# A minibinder against an archaeal DUF424 protein, mutation by mutation

The target was an archaeal protein of the DUF424 family. Its binding site consisted mostly of β-strands, with loops and some helical residues completing the surface.

Target sequence: MISVKVYCKGANVLVAACDSELLGKKFIKGKLCLDIGSFYDGKKVNEKTFLEHLANATSANLVGEKTISTAVKAGFISKESVIKIQRIPYAIMVRV

Starting minibinder, 85 residues: SSKKEIAIAKIEEFFSKVEKKNELNITAFKELQVELSDLVDSKEFIAALIKFLEEALQKGLTPKEIKKKIDEKIKELKKILGLSN

The predicted pose of the binder on its target:
């Protein structure tokens, strides 16, 4: 399952999504910190529903192998935009 | 202070803390992004800020380097918002 939380603020629609098993974990690489906390903790959905949310987003914060691979396969982000923090893939999507 | 000026000040404050703590919390940045979206209804402004962070992460910039780069970026962000020097 993928956890999806949507933040709608005027013209800005932000999707925060992660593999649901990552919720509550923290990852550190040097001076970078990534907390998979309440910001990502939303509705647990399948890949199809996740992609529907992503299609409506102006930006997204995506964490985890399932979440990232699903977004890459659907063409929302490129593999080159993915960074790893303690082996966890992270990517930002921006659409303006 | 207008909402647009407040948004710029919040960015400056966030990255001053990043430099002082010598640490970038990506989640805290995304919480700032939500807060800024409440202040400024501009997809261009939010996108420019997000792209700045993405580039900094991809280049592996240190907190000090990020702070220096954001100080340069502030001029561009102000132009997007229609703020004058």
């Amino acid at each position: 399952m993928i956890s999806v939380k949507v933040y709608c603020k005027g013209a800005n629609v932000l999707v925060a999504a992660c593999d649901s098993e990552l919720l509550g974990k923290k990852f550190i690489k040097g001076k970078l910190c990534l907390d998979i906390g309440s910001f990502y903790d939303g509705k647990k959905v399948n890949e199809k529903t996740f992609l529907e949310h992503l299609a409506n987003a102006t930006s997204a914060n995506l964490v985890g192998e399932k979440t990232i691979s699903t977004a890459v396969k659907a063409g929302f982000i490129s593999k080159e935009s993915v960074i790893k923090i303690q082996r966890i893939p992270y990517a930002i999507m921006v659409r303006v | 202070s207008s909402k647009k000026e407040i948004a710029i000040a919040k960015i400056e404050e966030f990255f001053s803390k990043v430099e002082k703590k010598n640490e970038l919390n990506i989640t805290a940045f995304k919480e700032l992004q939500v807060e800024l979206s409440d202040l400024v209804d501009s997809k261009e402004f939010i996108a420019a800020l997000i792209k700045f962070l993405e580039e900094a992460l991809q280049k592996g910039l240190t907190p000090k380097e990020i702070k220096k780069k954001i100080d340069e970026k502030i001029k561009e962000l102000k132009k997007i918002l229609g703020l004058s020097n």

Every gain, loss and unchanged result here is a computational estimate, and the structures were also computed rather than measured.

In the starting model, a binder loop and the beginning of helix 2 ran alongside target residues K31 to D35, with hydrogen bonds joining the backbones. The rest of helix 2 crossed the target's Y7, K9, L14 and F39, while helix 3 reached its T58, I83 and V94. Each variant was made from the working design, meaning the best one so far, and compared with it.

## The loop before helix 2

With L24Q, the binder ranked far lower than the starting design. Its loop residue L24 had rested against target L32 while forming backbone hydrogen bonds with target K31 and C33. The glutamine variant could not be placed reliably on the target, so there were no new contacts to inspect. A polar amide is a poor partner for leucine, and the backbone pairing probably depended on hydrophobic support beside it. L24 stayed.

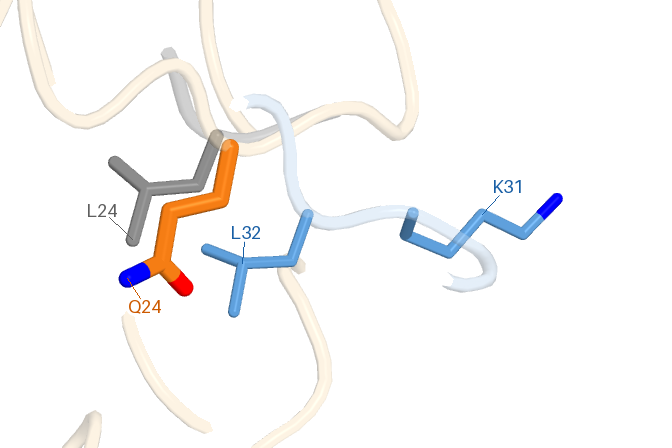
L24Q beside target K31 and L32, with the old side chain in gray, the new one in orange and target residues in blue. Throughout, dashed lines are the polar contacts of just the one model drawn; the description keeps to bonds found in a majority of the models.

N25Y, at the next loop position, also ranked far lower and was dropped. The binder's asparagine had touched target C33 and hydrogen-bonded to target D35, whereas tyrosine left no trustworthy model of the complex. One plausible reading is that a large aromatic ring was hard to accommodate where the two backbones ran so close together.

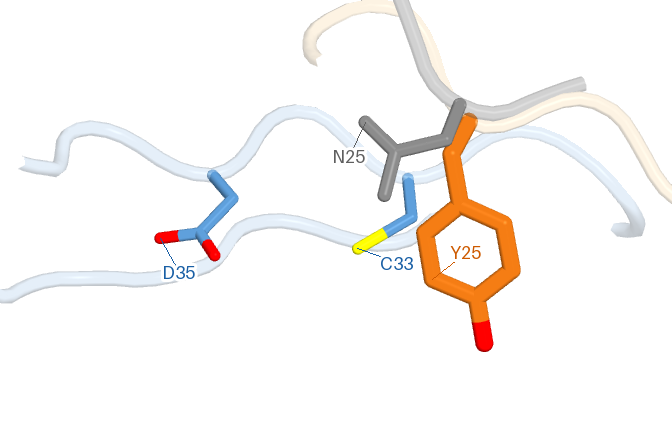
N25Y with target C33 and D35.

## The target's sheet and its edges

The combination S37E+K43L+L57R ranked lower. On helix 2, E37 kept the serine's contact with target N12, lost target K9 and formed a hydrogen bond to target S59. On helix 3, L43 retained target T58 but not A11, and R57 retained target I83 but not L32.

Elsewhere, binder K30 switched its hydrogen bond from target N61 to Y40, binder N25 lost its bond to target D35, and binder D41 no longer touched target G10. Putting a charge between hydrophobic residues at position 57 may have been costly, but the mutations could not be judged separately. None was kept.

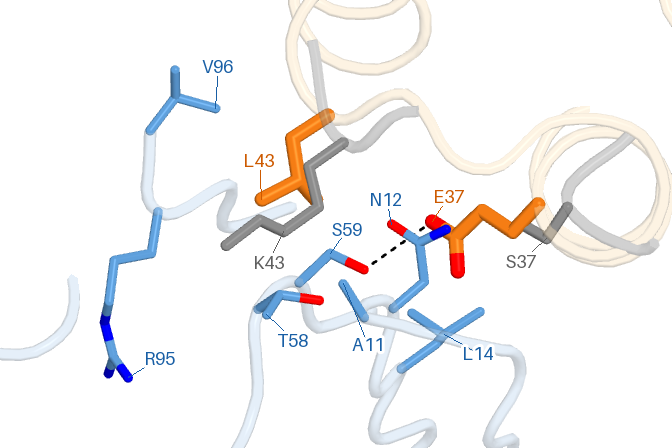
S37E and K43L among target residues including A11, N12, T58 and S59.

S37M alone ranked higher and became the working design. Serine had reached target K9 and N12, and methionine kept those neighbors while extending to target Y7 and L14. Its long, flexible, nonpolar side chain probably filled space over the sheet that serine had left open. The gain came even though binder K30 lost its hydrogen bond to target N61, and binder E31 and V34 drew away from target F39.

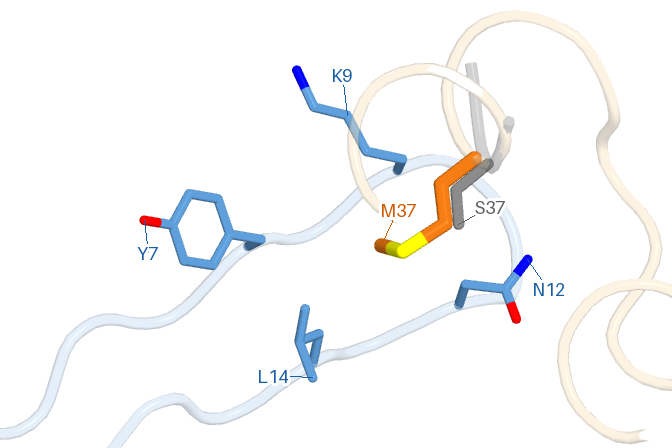
S37M with target Y7, K9, N12 and L14.

Back in the loop, L24V lowered the rank. Valine preserved the backbone hydrogen bonds to target K31 and C33 and still touched L32, so the local contacts did not explain the drop. Farther off, binder T27 lost target F39 and binder L53 lost target I92, while binder K43, I50 and Q58 gained target T58, I92 and I83, respectively. The shorter, β-branched side chain may have seated the binder differently. Leucine was retained.

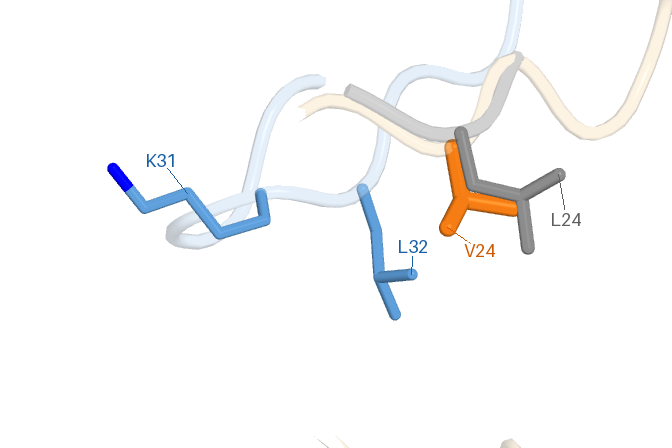
L24V next to target K31 and L32.

E54I, on helix 3, left the rank about the same. The glutamate had only grazed target S81 and I92. Isoleucine made a fuller contact with I92, but binder Q58 lost its hydrogen bond to the backbone of target S81. These changes may have offset each other, or neither may have mattered much. The working design kept E54.

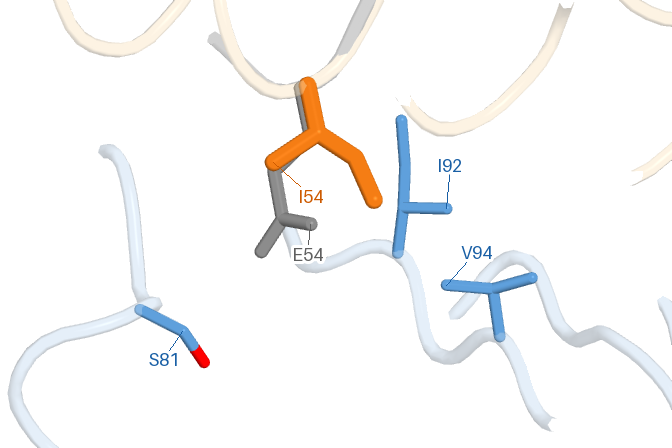
E54I near target S81, I92 and V94.

Q33A+M37F+P63R ranked lower and was set aside. Binder Q33, on helix 2, had lain against target L14 and hydrogen-bonded to target S59, while alanine made no lasting contact. On helix 4, R63 lost the proline's contact with target K31. F37 reached the same target residues as methionine: Y7, K9, N12 and L14.

Binder E31 and V34 regained target F39 and binder K43 gained T58, but binder N25 and K30 lost target C33 and I92, respectively. Removing a glutamine that served both a nonpolar and a polar partner is a reasonable suspect, although the other mutations could also have contributed.

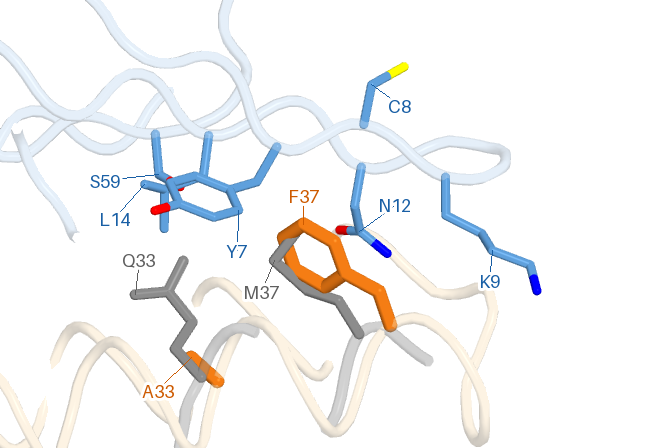
M37F and Q33A with target residues including Y7, K9, N12, L14 and S59.

The variant N22P+N25S+E31M ranked far lower. In the working design, loop residues N22 and N25 had touched target K31 and C33, respectively, and E31 on helix 2 had only skimmed target F39. No dependable arrangement emerged for the variant. Proline restricts the backbone and removes its amide hydrogen, which could have distorted the loop, but that effect was not isolated. All three mutations were discarded.

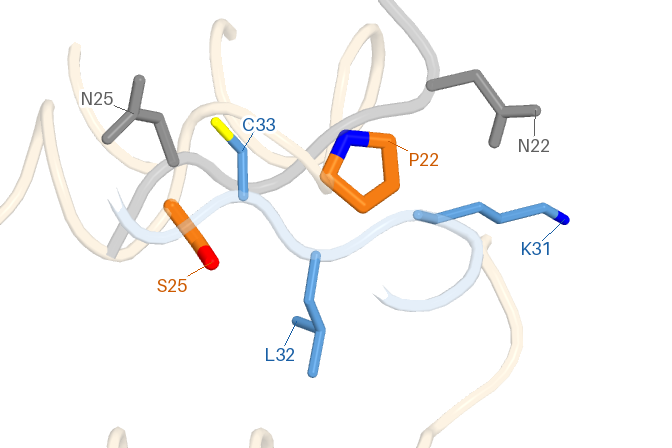
N22P and N25S, with the variant laid onto the earlier design's pose, beside target K31, L32 and C33.

## Helix 3 and the surface near target I83, I92 and V94

Shortening a helix 3 side chain with L57V gave a lower rank. Both leucine and valine contacted target L32 and I83, so no lost partner accounted for the result. Valine has less reach and is less favorable in a helix, and either property could have weakened the fit. L57 remained.

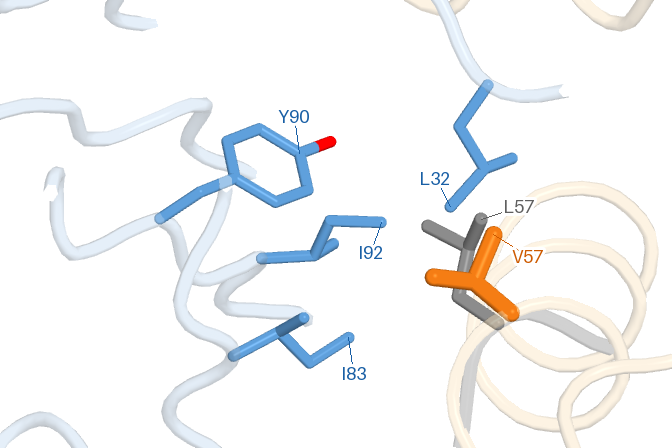
L57V among target L32, I83, Y90 and I92.

I50V, on the same helix, ranked higher and was carried forward. Valine touched target V94 just as isoleucine had, and the contacts offered no explanation for the gain. Both residues are β-branched, so the change amounted to removing a methylene group, which perhaps let the helix settle more comfortably against the sheet.

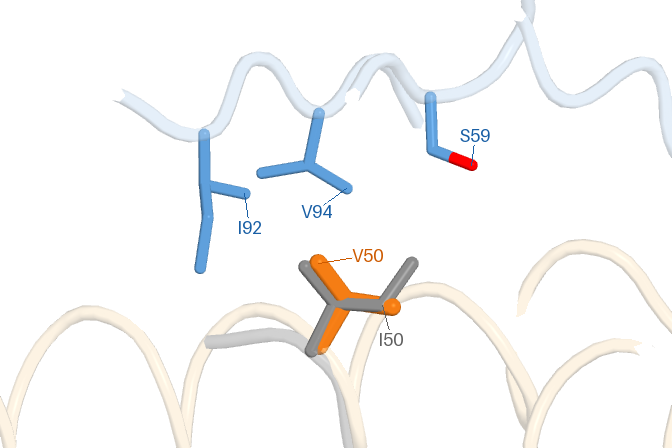
I50V with target S59, I92 and V94.

N22D+E54K moved the rank higher, and both mutations entered the working design. In the loop, D22 kept the contact with target K31 and added a salt bridge that neutral asparagine could not make. On helix 3, K54 lay against target I92, presumably through its aliphatic stem, where glutamate had only brushed the surface. Binder Q58 lost its hydrogen bond to the target S81 backbone. The new charge pair is an attractive explanation, but the gain belonged to the two mutations together.

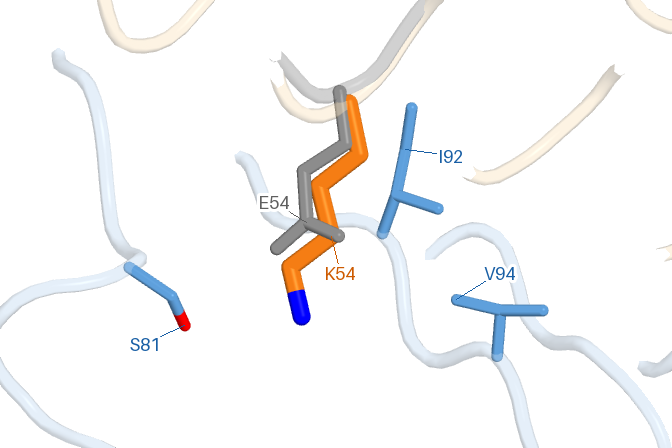
E54K beside target S81, I92 and V94.

## The flanking loops and neighboring helical positions

L24V+V34R+D41R ranked lower and was not adopted. V24 again preserved the leucine's backbone pairing and its contact with target L32. On helix 2, R34 kept target Y7 and added F39. In the following loop, R41 exchanged the aspartate's hydrogen bond to the target A11 backbone for a bond from its own backbone to target N12. Binder N25 also lost both target C33 and D35. Since L24V had already lowered the rank alone, it may have contributed here, leaving the arginines' effects unresolved.

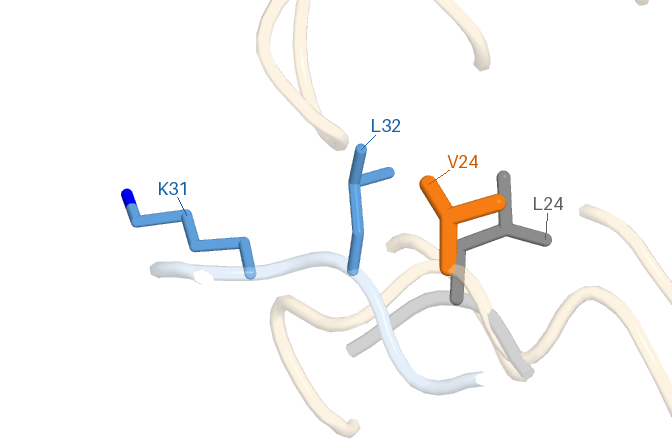
L24V with target K31 and L32.

K51Q made no appreciable difference to the rank. The lysine on helix 3 had been at the limit of contact with target V94, and glutamine settled against it. That extra contact apparently added little, and the working design kept K51.

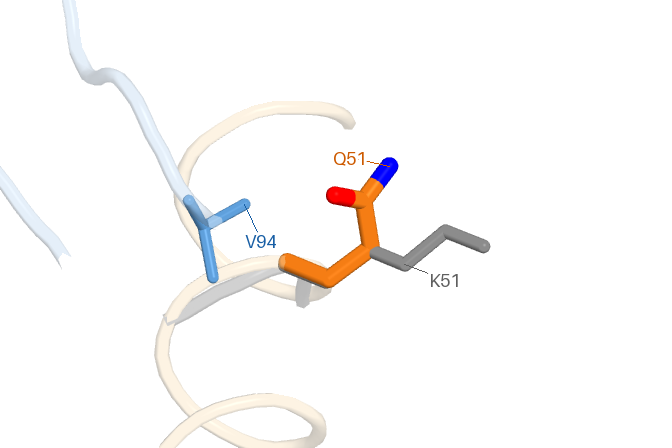
K51Q next to target V94.

Combining N25Y+I46N sent the rank far lower. Y25 still touched target C33 but lacked the hydrogen bond to target D35. On helix 3, N46 stayed against target N12, as isoleucine had. Binder T27 lost target F39, and binder K30 lost target I92. The result agreed with the earlier tyrosine variant and again suggested a problem with bulk in the loop, although asparagine, a weak helix former, may have added a cost at position 46. Neither mutation was kept.

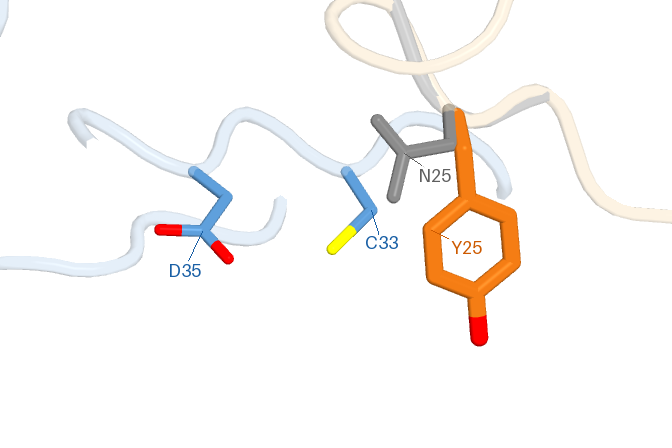
N25Y alongside target C33 and D35.

K30G+K43R+E72K ranked higher and became the working design. Binder K30 had contacted target F39, N61 and I92, whereas glycine only grazed target L14, F39 and N61. Nearby, binder T27 gained target Y40 and binder E31 gained target F39, so removing the lysine may have let helix 2 sit closer.

On helix 3, R43 traded the lysine's contact with target A11 for target T58 and a hydrogen bond to the target R95 backbone. Arginine's long side chain and guanidinium group are well suited to reaching a backbone carbonyl. Position 72, on helix 4, had no persistent target contact before or after. No single mutation could be credited.

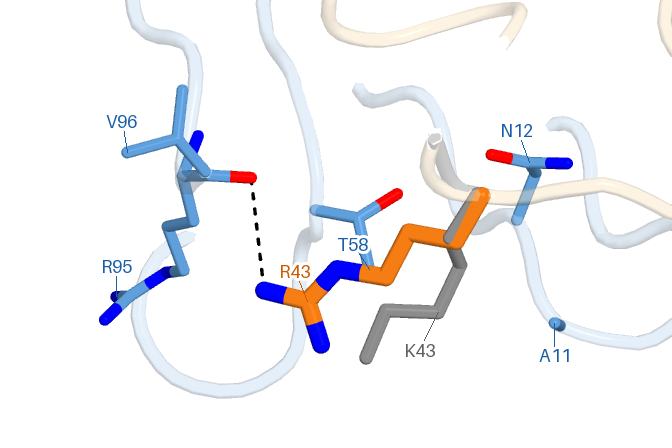
K43R among target A11, N12, T58, R95 and V96.

On its own, N25S ranked about level with the working design and was not carried forward. Serine lost the hydrogen bond to target D35 and made only glancing contact with target C33, which binder E23 now touched. The bond to D35 therefore seemed dispensable here, supporting bulk as the trouble with tyrosine. The result also made N25S a less likely cause of the earlier drop with N22P+N25S+E31M, although the background had since changed.

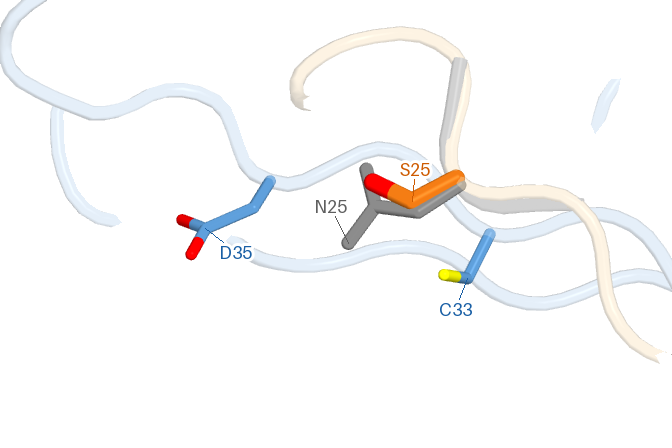
N25S near target C33 and D35.

For E23H+K54E, the rank was essentially unchanged. In the loop, H23 rested against target C33, where glutamate had only brushed K31 and C33. E54 kept the lysine's contact with target I92, and binder K51 gained target V94. Reversing the charge at position 54 without a clear cost hinted that N22D had mattered more in the earlier pair, though E23H could have masked a loss. The working design stayed as it was.

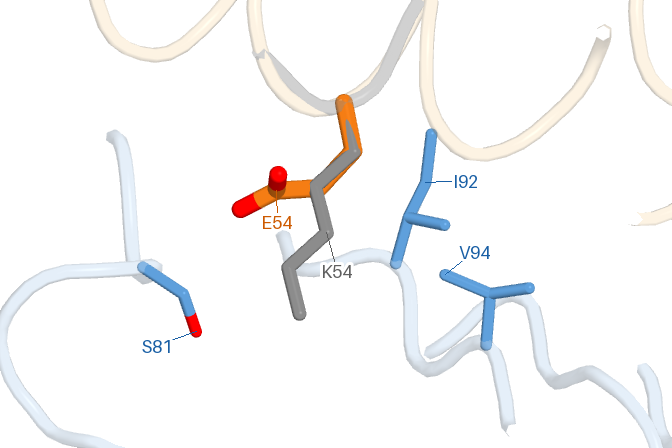
K54E with target S81, I92 and V94.

## The whole interface

The best design overall carried N22D+K30G+S37M+K43R+I50V+E54K+E72K. It ranked far higher than the starting design, and its interface was predicted with confidence.

Final sequence: SSKKEIAIAKIEEFFSKVEKKDELNITAFGELQVELMDLVDSREFIAALVKFLKEALQKGLTPKEIKKKIDKKIKELKKILGLSN

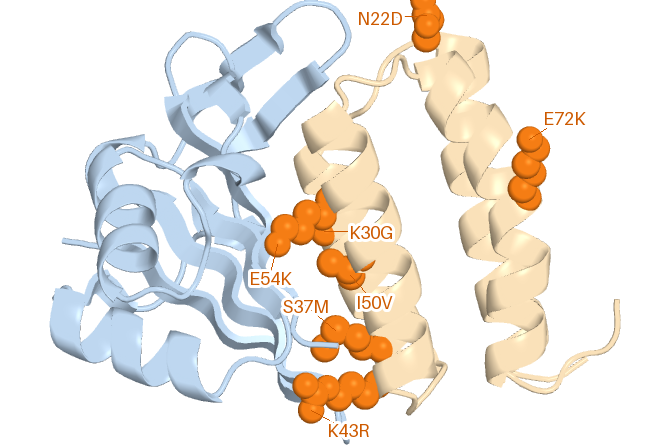
The final complex, with the target in pale blue, the binder in pale orange and side chains that differ from the start as orange spheres.

Along target K31 to D35, the predictions favored a binder that paired its backbone with the target through L24 and I26. Leucine at position 24 outranked valine and far outranked glutamine. Position 25 accepted a small polar residue, either asparagine or serine. An aspartate at 22 offered a salt bridge to target K31, although it was tested only with another mutation.

Over the sheet, the clearest preferences were for fitted hydrophobic side chains: methionine at binder position 37 against target Y7 and L14, valine at 50 against target V94, and leucine at 57 against target L32 and I83. Support for keeping binder Q33, and for glycine at 30 with arginine at 43, came only from combined mutations. Binder positions 23, 51 and 54 appeared tolerant, and added contacts there brought no clear benefit.

The predictions argued against a polar residue at binder position 24, tyrosine at 25, and shortening L24 or L57 to valine. Proline at 22 and arginine at 57 also deserved caution, with less certainty, since each appeared only within a lower-ranking combination.